# Mutations in a nanobody against a DUF2442 domain-containing protein

The target was a DUF2442 domain-containing protein from a candidate division KSB1 bacterium.

Target sequence: MPHYIKDVTPLEKFCLKVAFRNGEIRVFDVMPYLNGPIFEPLHDPKYFSLVAVDDISGSIFWPNGADFCPDFVYSLPDVSIKEAATVKMATELV

Starting nanobody, numbered sequentially rather than by an antibody scheme: QVQLVESGGGLVQVGGSLRLSCVVSGSIISDILMGWYRQAPGKRREMVADILDSGGTFYAGSVKGRFTISRDNAKKTSYLQMNNVKPEDTGVYYCRLIDIRRYWGQGTQVTVSS

The two are predicted to dock like this:
């Protein structure tokens, strides 16, 4: 079953909060996967923050065309158990 | 209303130079990223260059070393200096702006001839 993405929110330390069309919400650390020339700009946090969802493919992408397909994202470790507590604390402080 | 107006397109000889300009008019909150993208007939629109409000620049491999993006924040303008142009640089060049929303210009034609 494809795990199409409905919404994405960039977080600190190259994490993404991802809402899937199936209703699940997870947090992923994508830093380890920002490799190769197309992903080089994403190491700049401001560029990273420009992530968007492609409503047709259900993937996430950045302005230069770097992308992750939704099933790849879904396969990553969900850090939300520990990361959600950290992210919630950081969000509430701002 | 926010508008992006490209200018500077036209006919240029192989090996020549051309400078594109994009002027932003209207109310924007932040111009985090300005960029230039291009589309050749029958191909997808591809990134050519991006520049962040912090001054960081990013280029497609096919134009690196030949094209330079810059911006003048006071004039709300981005520039694409195209040097040593090649036939594969032919296409419609679109200005792009990202603040809270994403904006595109109408495009300006660049045609490289021998």
């Amino acid at each position: 079953m494809p795990h199409y993405i409905k919404d994405v929110t960039p977080l600190e330390k190259f994490c993404l909060k991802v809402a899937f069309r199936n209703g699940e919400i997870r947090v992923f650390d994508v830093m380890p996967y920002l490799n190769g020339p197309i992903f080089e700009p994403l190491h700049d946090p401001k560029y990273f923050s420009l992530v968007a969802v492609d409503d047709i493919s259900g993937s996430i992408f950045w302005p230069n065309g770097a992308d992750f397909c939704p099933d790849f994202v879904y396969s990553l470790p969900d850090v939300s158990i520990k990361e959600a507590a950290t992210v919630k604390m950081a969000t509430e402080l701002v | 209303q926010v508008q992006l107006v490209e200018s500077g397109g036209g006919l240029v000889q192989v090996g020549g130079s051309l400078r594109l300009s994009c002027v932003v008019s209207g109310s924007i909150i932040s111009d985090i990223l300005m960029g230039w993208y291009r589309q050749a007939p029958g191909k997808r629109r591809e990134m050519v260059a991006d520049i962040l409000d912090s001054g960081g620049t990013f280029y497609a491999g096919s134009v690196k070393g030949r094209f330079t993006i810059s911006r003048d924040n006071a004039k709300k303008t981005s520039y694409l200096q195209m040097n040593n142009v090649k036939p594969e640089d032919t296409g419609v060049y679109y200005c792009r702006l990202i603040d809270i929303r994403r904006y595109w210009g109408q495009g300006t034609q660049v045609t490289v001839s021998s």

All structures and binding outcomes here were computed predictions, and none was measured in an experiment.

## Design 1: Phe58 to Tyr

Mutating the binder's Phe58 to Tyr gave a design that scored below the starting nanobody, which remained the running best. Phe58, in CDR2, had rested against target Pro41, Asp44 and Tyr47. With tyrosine there, the nanobody could not be placed on the target with confidence. The two side chains differ only by a hydroxyl, so the site may have lacked room or a suitable partner for a polar group at the ring's tip.

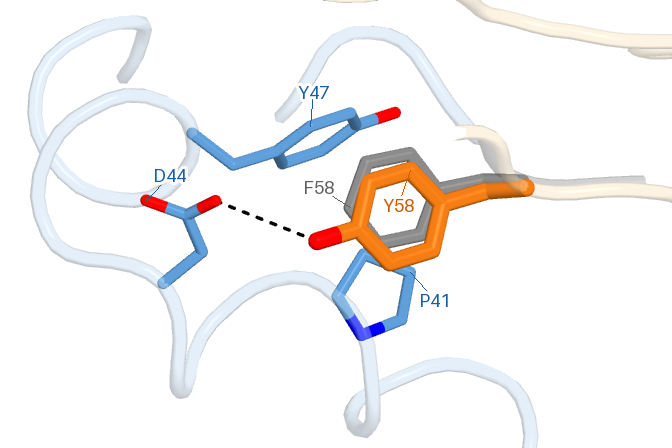
Binder Phe58 to Tyr, with the old side chain in gray, the new one in orange, and target Pro41, Asp44 and Tyr47 in blue. Dashes in these pictures mark polar contacts in a single prediction; a bond that most other predictions lack is treated as absent in the text.

## Design 2: Ser54 to Thr

With Ser54 changed to Thr in CDR2, the design scored above the running best. Serine had made no consistent contact with the target, whereas threonine brushed target Lys46. Its extra methyl group and branched shape may have steadied the loop beside binder Asp53, which formed a salt bridge with that lysine. Thr54 was carried forward.

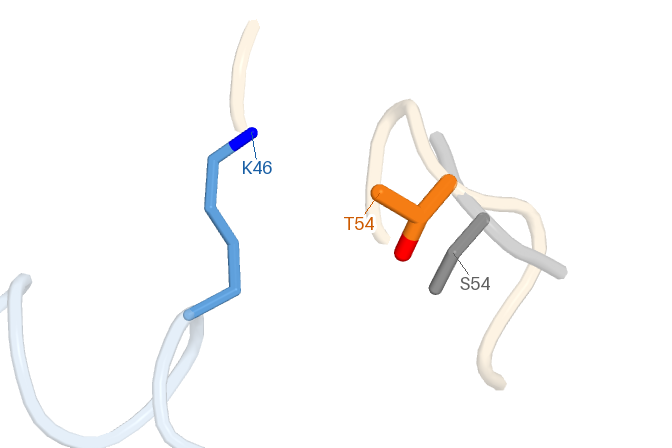
Binder Ser54 to Thr, beside target Lys46.

## Design 3: Ile98 to Thr

Ile98 to Thr, in CDR3, scored far below the running best. The isoleucine had packed against target Leu50 and Pro63, and the variant had no reliable binding pose. Threonine keeps the branched shape but is smaller and carries a hydroxyl, which probably made it a poor cover for these two nonpolar residues.

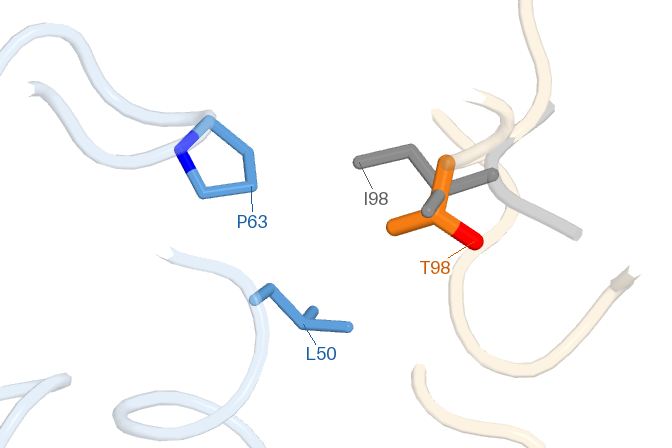
Binder Ile98 to Thr, with target Leu50 and Pro63.

## Design 4: Asp50 to Gln

Replacing Asp50 with Gln in CDR2 put the design far below the running best. The aspartate had both lain against target Tyr47 and formed a hydrogen bond with it. After the mutation, the predicted complex was uncertain. Glutamine can also form hydrogen bonds, but it is longer and neutral, so it may have met the tyrosine with unsuitable geometry or been a weaker acceptor.

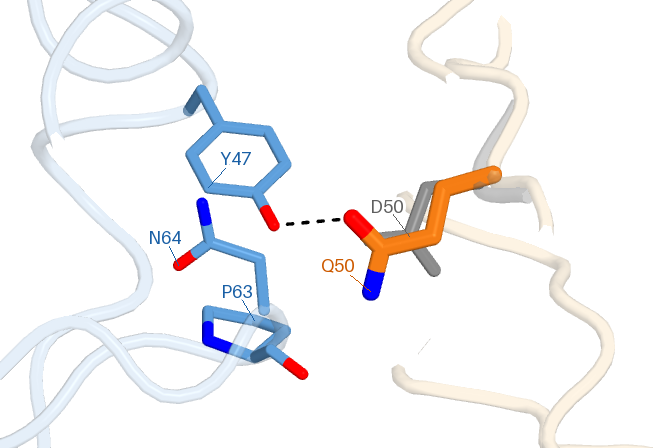
Binder Asp50 to Gln, near target Tyr47, Pro63 and Asn64.

## Design 5: Phe58 to Leu

The design carrying Phe58 to Leu scored far below the running best. The phenyl ring had spanned target Pro41, Asp44 and Tyr47, and no dependable arrangement of the two proteins emerged without it. Leucine is also hydrophobic, which suggested that this position needed the breadth and flatness of the ring as well as its nonpolar character.

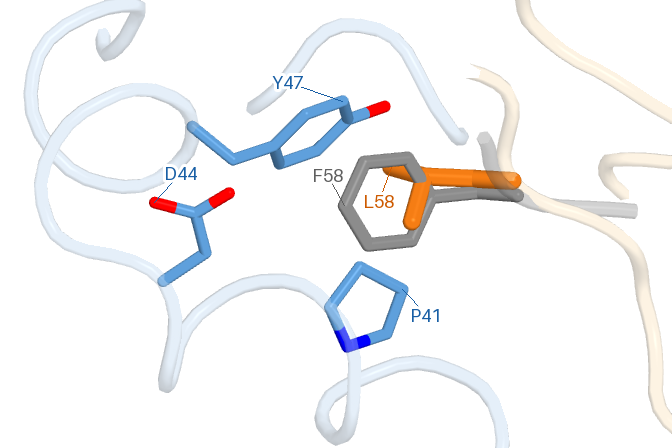
Binder Phe58 to Leu, with target Pro41, Asp44 and Tyr47.

## Design 6: Asp53 to Gly

Changing Asp53 to Gly in CDR2 dropped the design far below the running best. Glycine removed the carboxylate that had formed a salt bridge with target Lys46, and the nanobody's placement became uncertain. Loss of the charge pair was a likely cause, although glycine could also have made the loop more flexible.

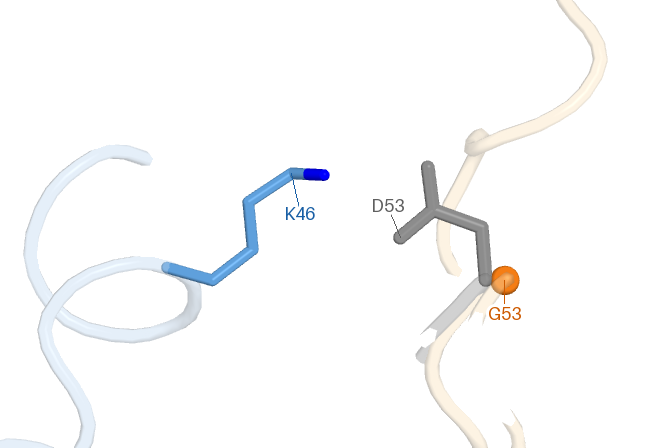
Binder Asp53 to Gly near target Lys46, with the variant laid onto the earlier design's pose.

## Design 7: Asp50 to Asn

Asp50 to Asn scored below the running best. The aspartate's hydrogen bond and packing with target Tyr47 gave way to a complex too uncertain to interpret. Asparagine is almost the same size as aspartate but replaces the charged carboxylate with a neutral amide. Matching the shape was apparently not enough, perhaps because a carboxylate is the better partner for a tyrosine hydroxyl.

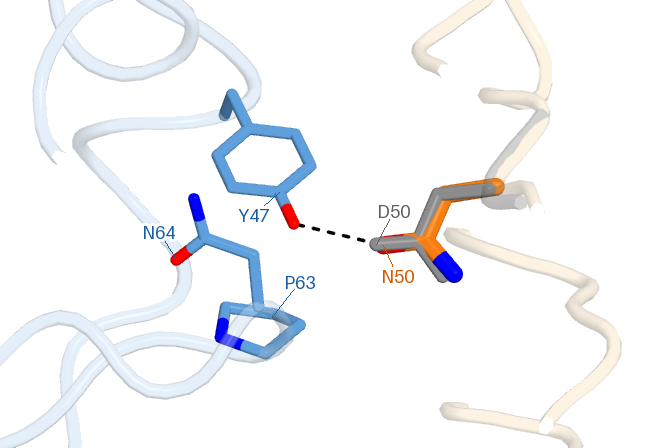
Binder Asp50 to Asn, shown with target Tyr47, Pro63 and Asn64.

## Design 8: Phe58 to Val

When Phe58 became Val, the design scored far below the running best. No trustworthy pose replaced the one in which the ring had met target Pro41, Asp44 and Tyr47. Valine is short and branches close to the backbone, so it probably could not reach across those residues. As with leucine, a smaller aliphatic group did not stand in for the ring.

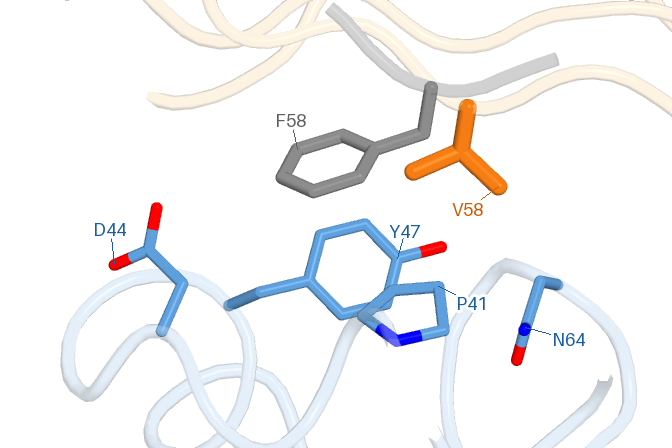
Binder Phe58 to Val, with target Pro41, Asp44, Tyr47 and Asn64.

## Design 9: Asp53 to Tyr

Tyr in place of Asp53 left the design far below the running best. The mutation took away the charged partner of target Lys46, and the complex could not be modelled confidently. A bulky neutral residue had now fared as poorly as glycine, which pointed to the missing negative charge as their shared problem.

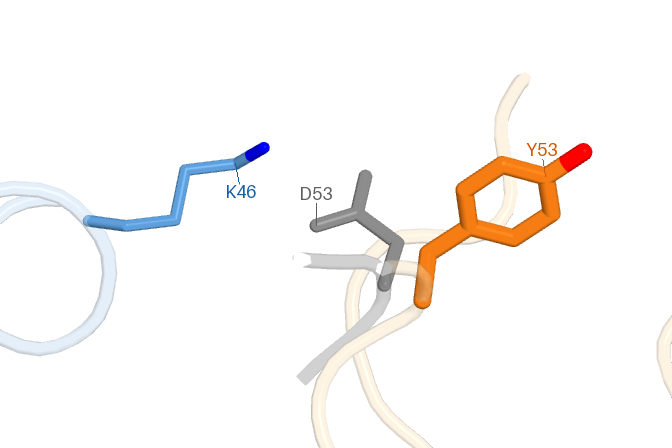
Binder Asp53 to Tyr beside target Lys46, with the variant superimposed on the earlier design's pose.

## Design 10: Ile98 to Leu

The mutation of Ile98 to Leu scored below the running best. Leucine still packed against target Leu50 and Pro63, as isoleucine had, but contacts shifted elsewhere. Binder Arg101 gained packing with target Phe61, while binder Ile32 lost its contact with target Lys46 and binder Tyr37 no longer packed against target Pro63. Moving the side chain's branch point may have changed how the nanobody sat, at a cost that the new contact did not repay.

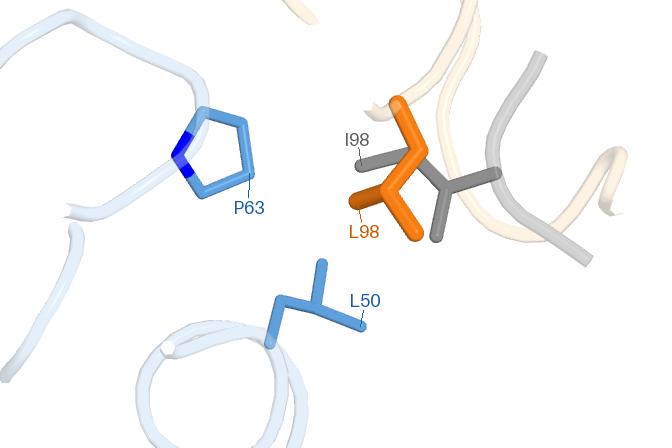
Binder Ile98 to Leu, beside target Leu50 and Pro63.

## Design 11: Arg96 to Tyr

Arg96 to Tyr, in CDR3, scored about level with the running best and was not kept. Both side chains only grazed target Pro63. Binder Tyr37 again lost its packing against that proline, this time with no evident penalty. The position seemed to contribute little directly, since a charged side chain and an aromatic one served about equally.

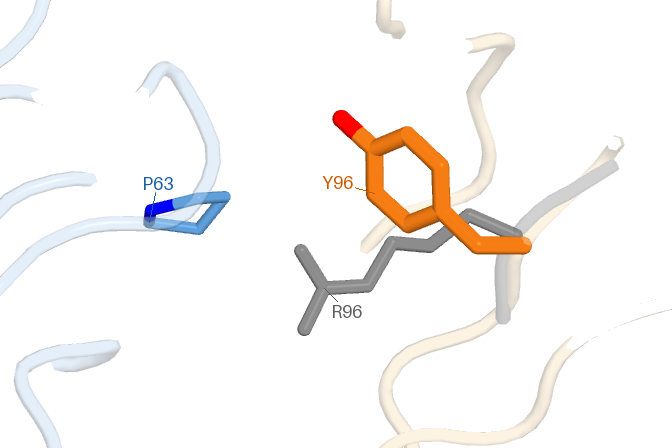
Binder Arg96 to Tyr, near target Pro63.

## Design 12: Leu33 to Phe

Mutating Leu33 to Phe in CDR1 sent the design far below the running best. Leucine had nestled among target Tyr47, Leu50 and Pro63, all of which also touched other binder residues. The variant had no convincing pose. A larger, rigid ring may have crowded this shared patch and disturbed the contacts around it.

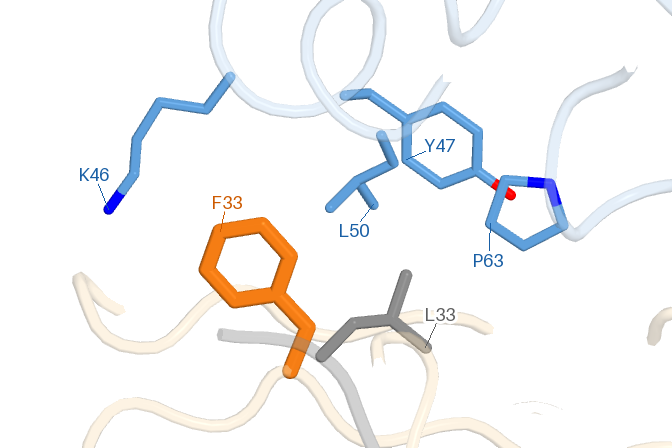
Binder Leu33 to Phe, with target Lys46, Tyr47, Leu50 and Pro63.

## Design 13: Arg102 to Leu

With Arg102 changed to Leu in CDR3, the design scored far below the running best. Arginine had made only glancing contact with target Ala52, yet the leucine variant could not be positioned reliably. That faint contact did not explain so large a drop. The arginine may have mattered through its charge, its hydrogen bonding or its effect on the loop's shape.

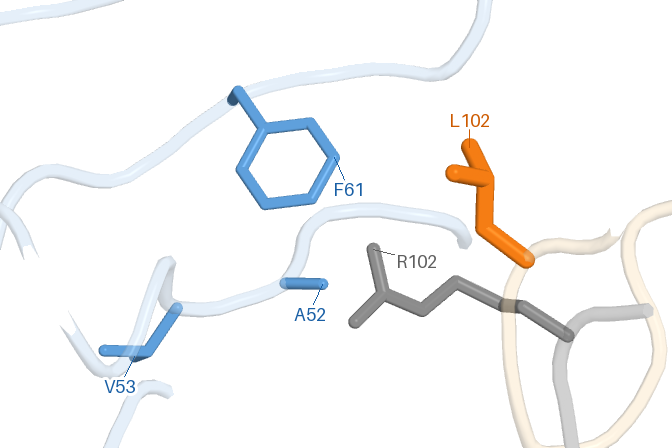
Binder Arg102 to Leu, near target Ala52, Val53 and Phe61.

## Design 14: Leu33 to Thr

Leu33 to Thr came in far below the running best. Where leucine had bridged target Tyr47, Leu50 and Pro63, threonine left the binding arrangement in doubt. It probably underfilled the space while bringing a hydroxyl to a largely nonpolar surface. Together with the phenylalanine result, this suggested a site closely matched to leucine's size and shape.

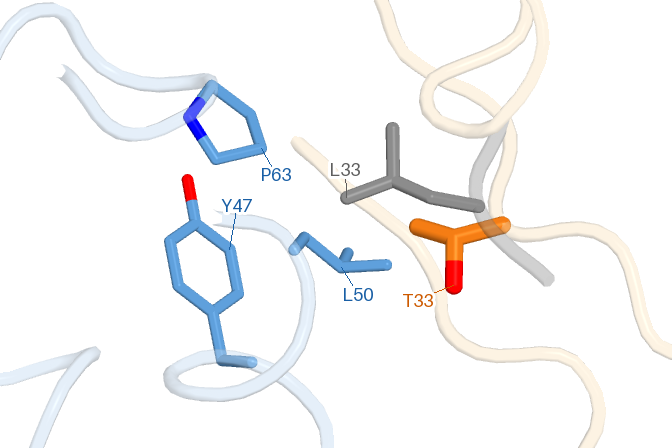
Binder Leu33 to Thr with target Tyr47, Leu50 and Pro63, the variant overlaid on the earlier design's pose.

## Design 15: Ile100 to Glu

Replacing Ile100 with Glu in CDR3 gave a design that scored above the running best. Neither residue kept up any contact with the target, so the contacts offered no explanation. If the position faced solvent, a charged side chain may have suited it better than a hydrophobic one. Glu100 joined Thr54 in the new running best.

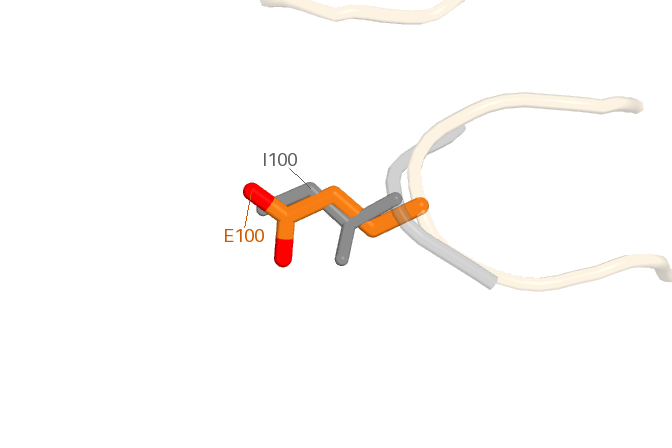
Binder Ile100 to Glu, with no target residue close enough to be drawn.

## Design 16: Asp50 to Met

The design with Asp50 mutated to Met scored far below the running best. Methionine offers nonpolar packing but no good substitute for the aspartate's hydrogen bond to target Tyr47, and the predicted pose was unreliable. Glutamine, asparagine and methionine had all fallen short here, consistent with a need for a short side chain bearing a carboxylate.

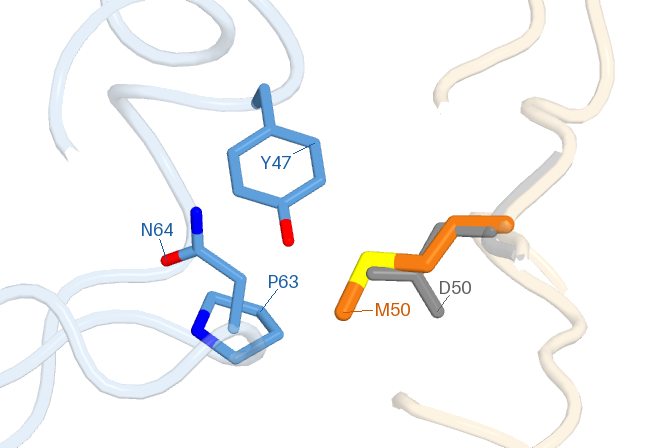
Binder Asp50 to Met near target Tyr47, Pro63 and Asn64, with the variant placed on the earlier design's pose.

## Design 17: Asp31 to Met

Asp31 to Met, in CDR1, lifted the design above the running best. Neither side chain had a lasting contact with the target. Elsewhere, binder Ile98 regained the packing against target Leu50 that had been seen in earlier designs. The benefit may therefore have been indirect, perhaps a small adjustment in how the loops sat. Met31 was carried forward with Thr54 and Glu100.

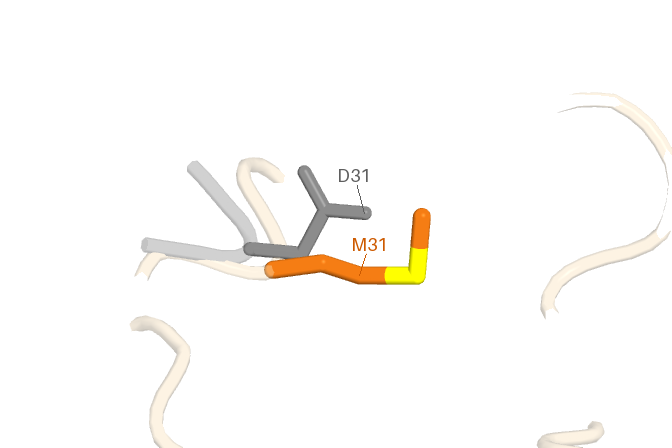
Binder Asp31 to Met, with no target residue near enough to show.

## Design 18: Ile28 to Val

After Ile28 was changed to Val in CDR1, the design scored about the same as the running best. This position had no steady hold on the target before or after the mutation, and trimming one carbon presumably changed little at the interface. The running best retained Ile28.

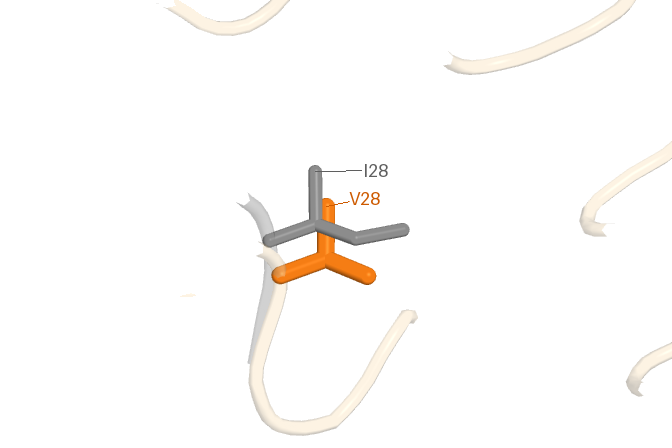
Binder Ile28 to Val, too far from the target for any of its residues to be drawn.

## Design 19: Ser30 to Asn

Ser30 to Asn, also in CDR1, scored roughly on a par with the running best and was not adopted. Neither residue engaged the target consistently. Exchanging one small polar side chain for another probably left both the loop and the interface much as they had been.

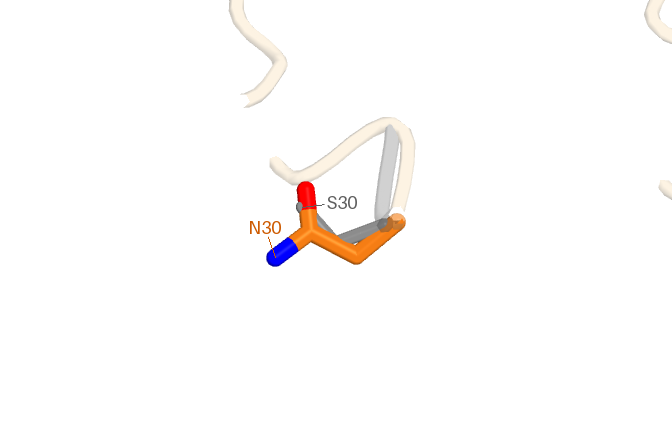
Binder Ser30 to Asn, with no target residue close enough to appear.

## Asp31 to Met, Ser54 to Thr and Ile100 to Glu together

The overall best was design 17, which carried these three mutations and scored far above the starting nanobody.

Final sequence: QVQLVESGGGLVQVGGSLRLSCVVSGSIISMILMGWYRQAPGKRREMVADILDTGGTFYAGSVKGRFTISRDNAKKTSYLQMNNVKPEDTGVYYCRLIDERRYWGQGTQVTVSS

Its interface was predicted with confidence. From CDR1, Ile32 touched target Leu50, and Leu33 lay against target Tyr47, Leu50 and Pro63. In CDR2, Asp50 kept its hydrogen bond to target Tyr47, Leu52 packed against target Lys46 and Tyr47, Asp53 paired with target Lys46, and Phe58 covered target Pro41, Asp44 and Tyr47. From CDR3, Ile98 met target Leu50 and Pro63, while Arg102 formed a hydrogen bond to the backbone of target Leu50.

The framework also took part. Binder Tyr37 formed a hydrogen bond to the backbone of target Pro63 and packed against both that proline and target Asn64, which binder Met47 touched as well.

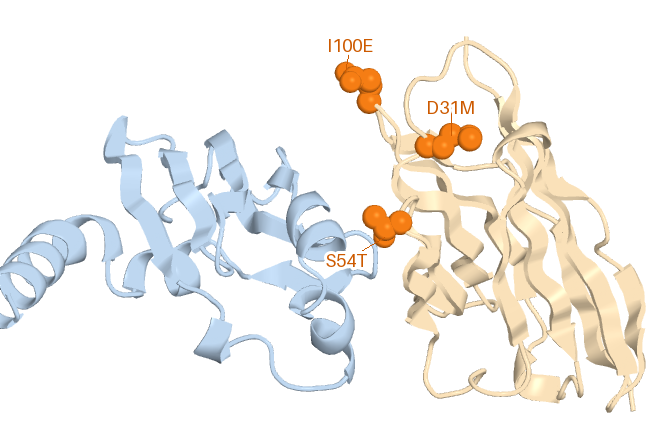
The whole final complex, with the target in pale blue, the binder in pale orange, and the side chains that differ from the start as orange spheres.

## What this target wants from a binder

The predictions favored closely fitted nonpolar side chains over target Tyr47, Leu50 and Pro63, with leucine at binder position 33 and isoleucine at 98, and an unsubstituted phenyl ring at 58 reaching to target Pro41 and Asp44. They also favored two binder aspartates, one at 50 to form a hydrogen bond with target Tyr47 and one at 53 to pair with target Lys46. Arginine was strongly preferred to leucine at binder position 102. Binder Ile32, Tyr37, Met47 and Leu52 contributed modelled contacts, but their preferences were not tested.

The changes to avoid, according to the predictions, were neutralizing either aspartate and altering the size, branching or polarity of the residues at 33, 58 and 98, where even close chemical relatives scored lower. The predicted gains came from preserving that core and changing binder positions with little or no direct contact, to methionine at 31, threonine at 54 and glutamate at 100.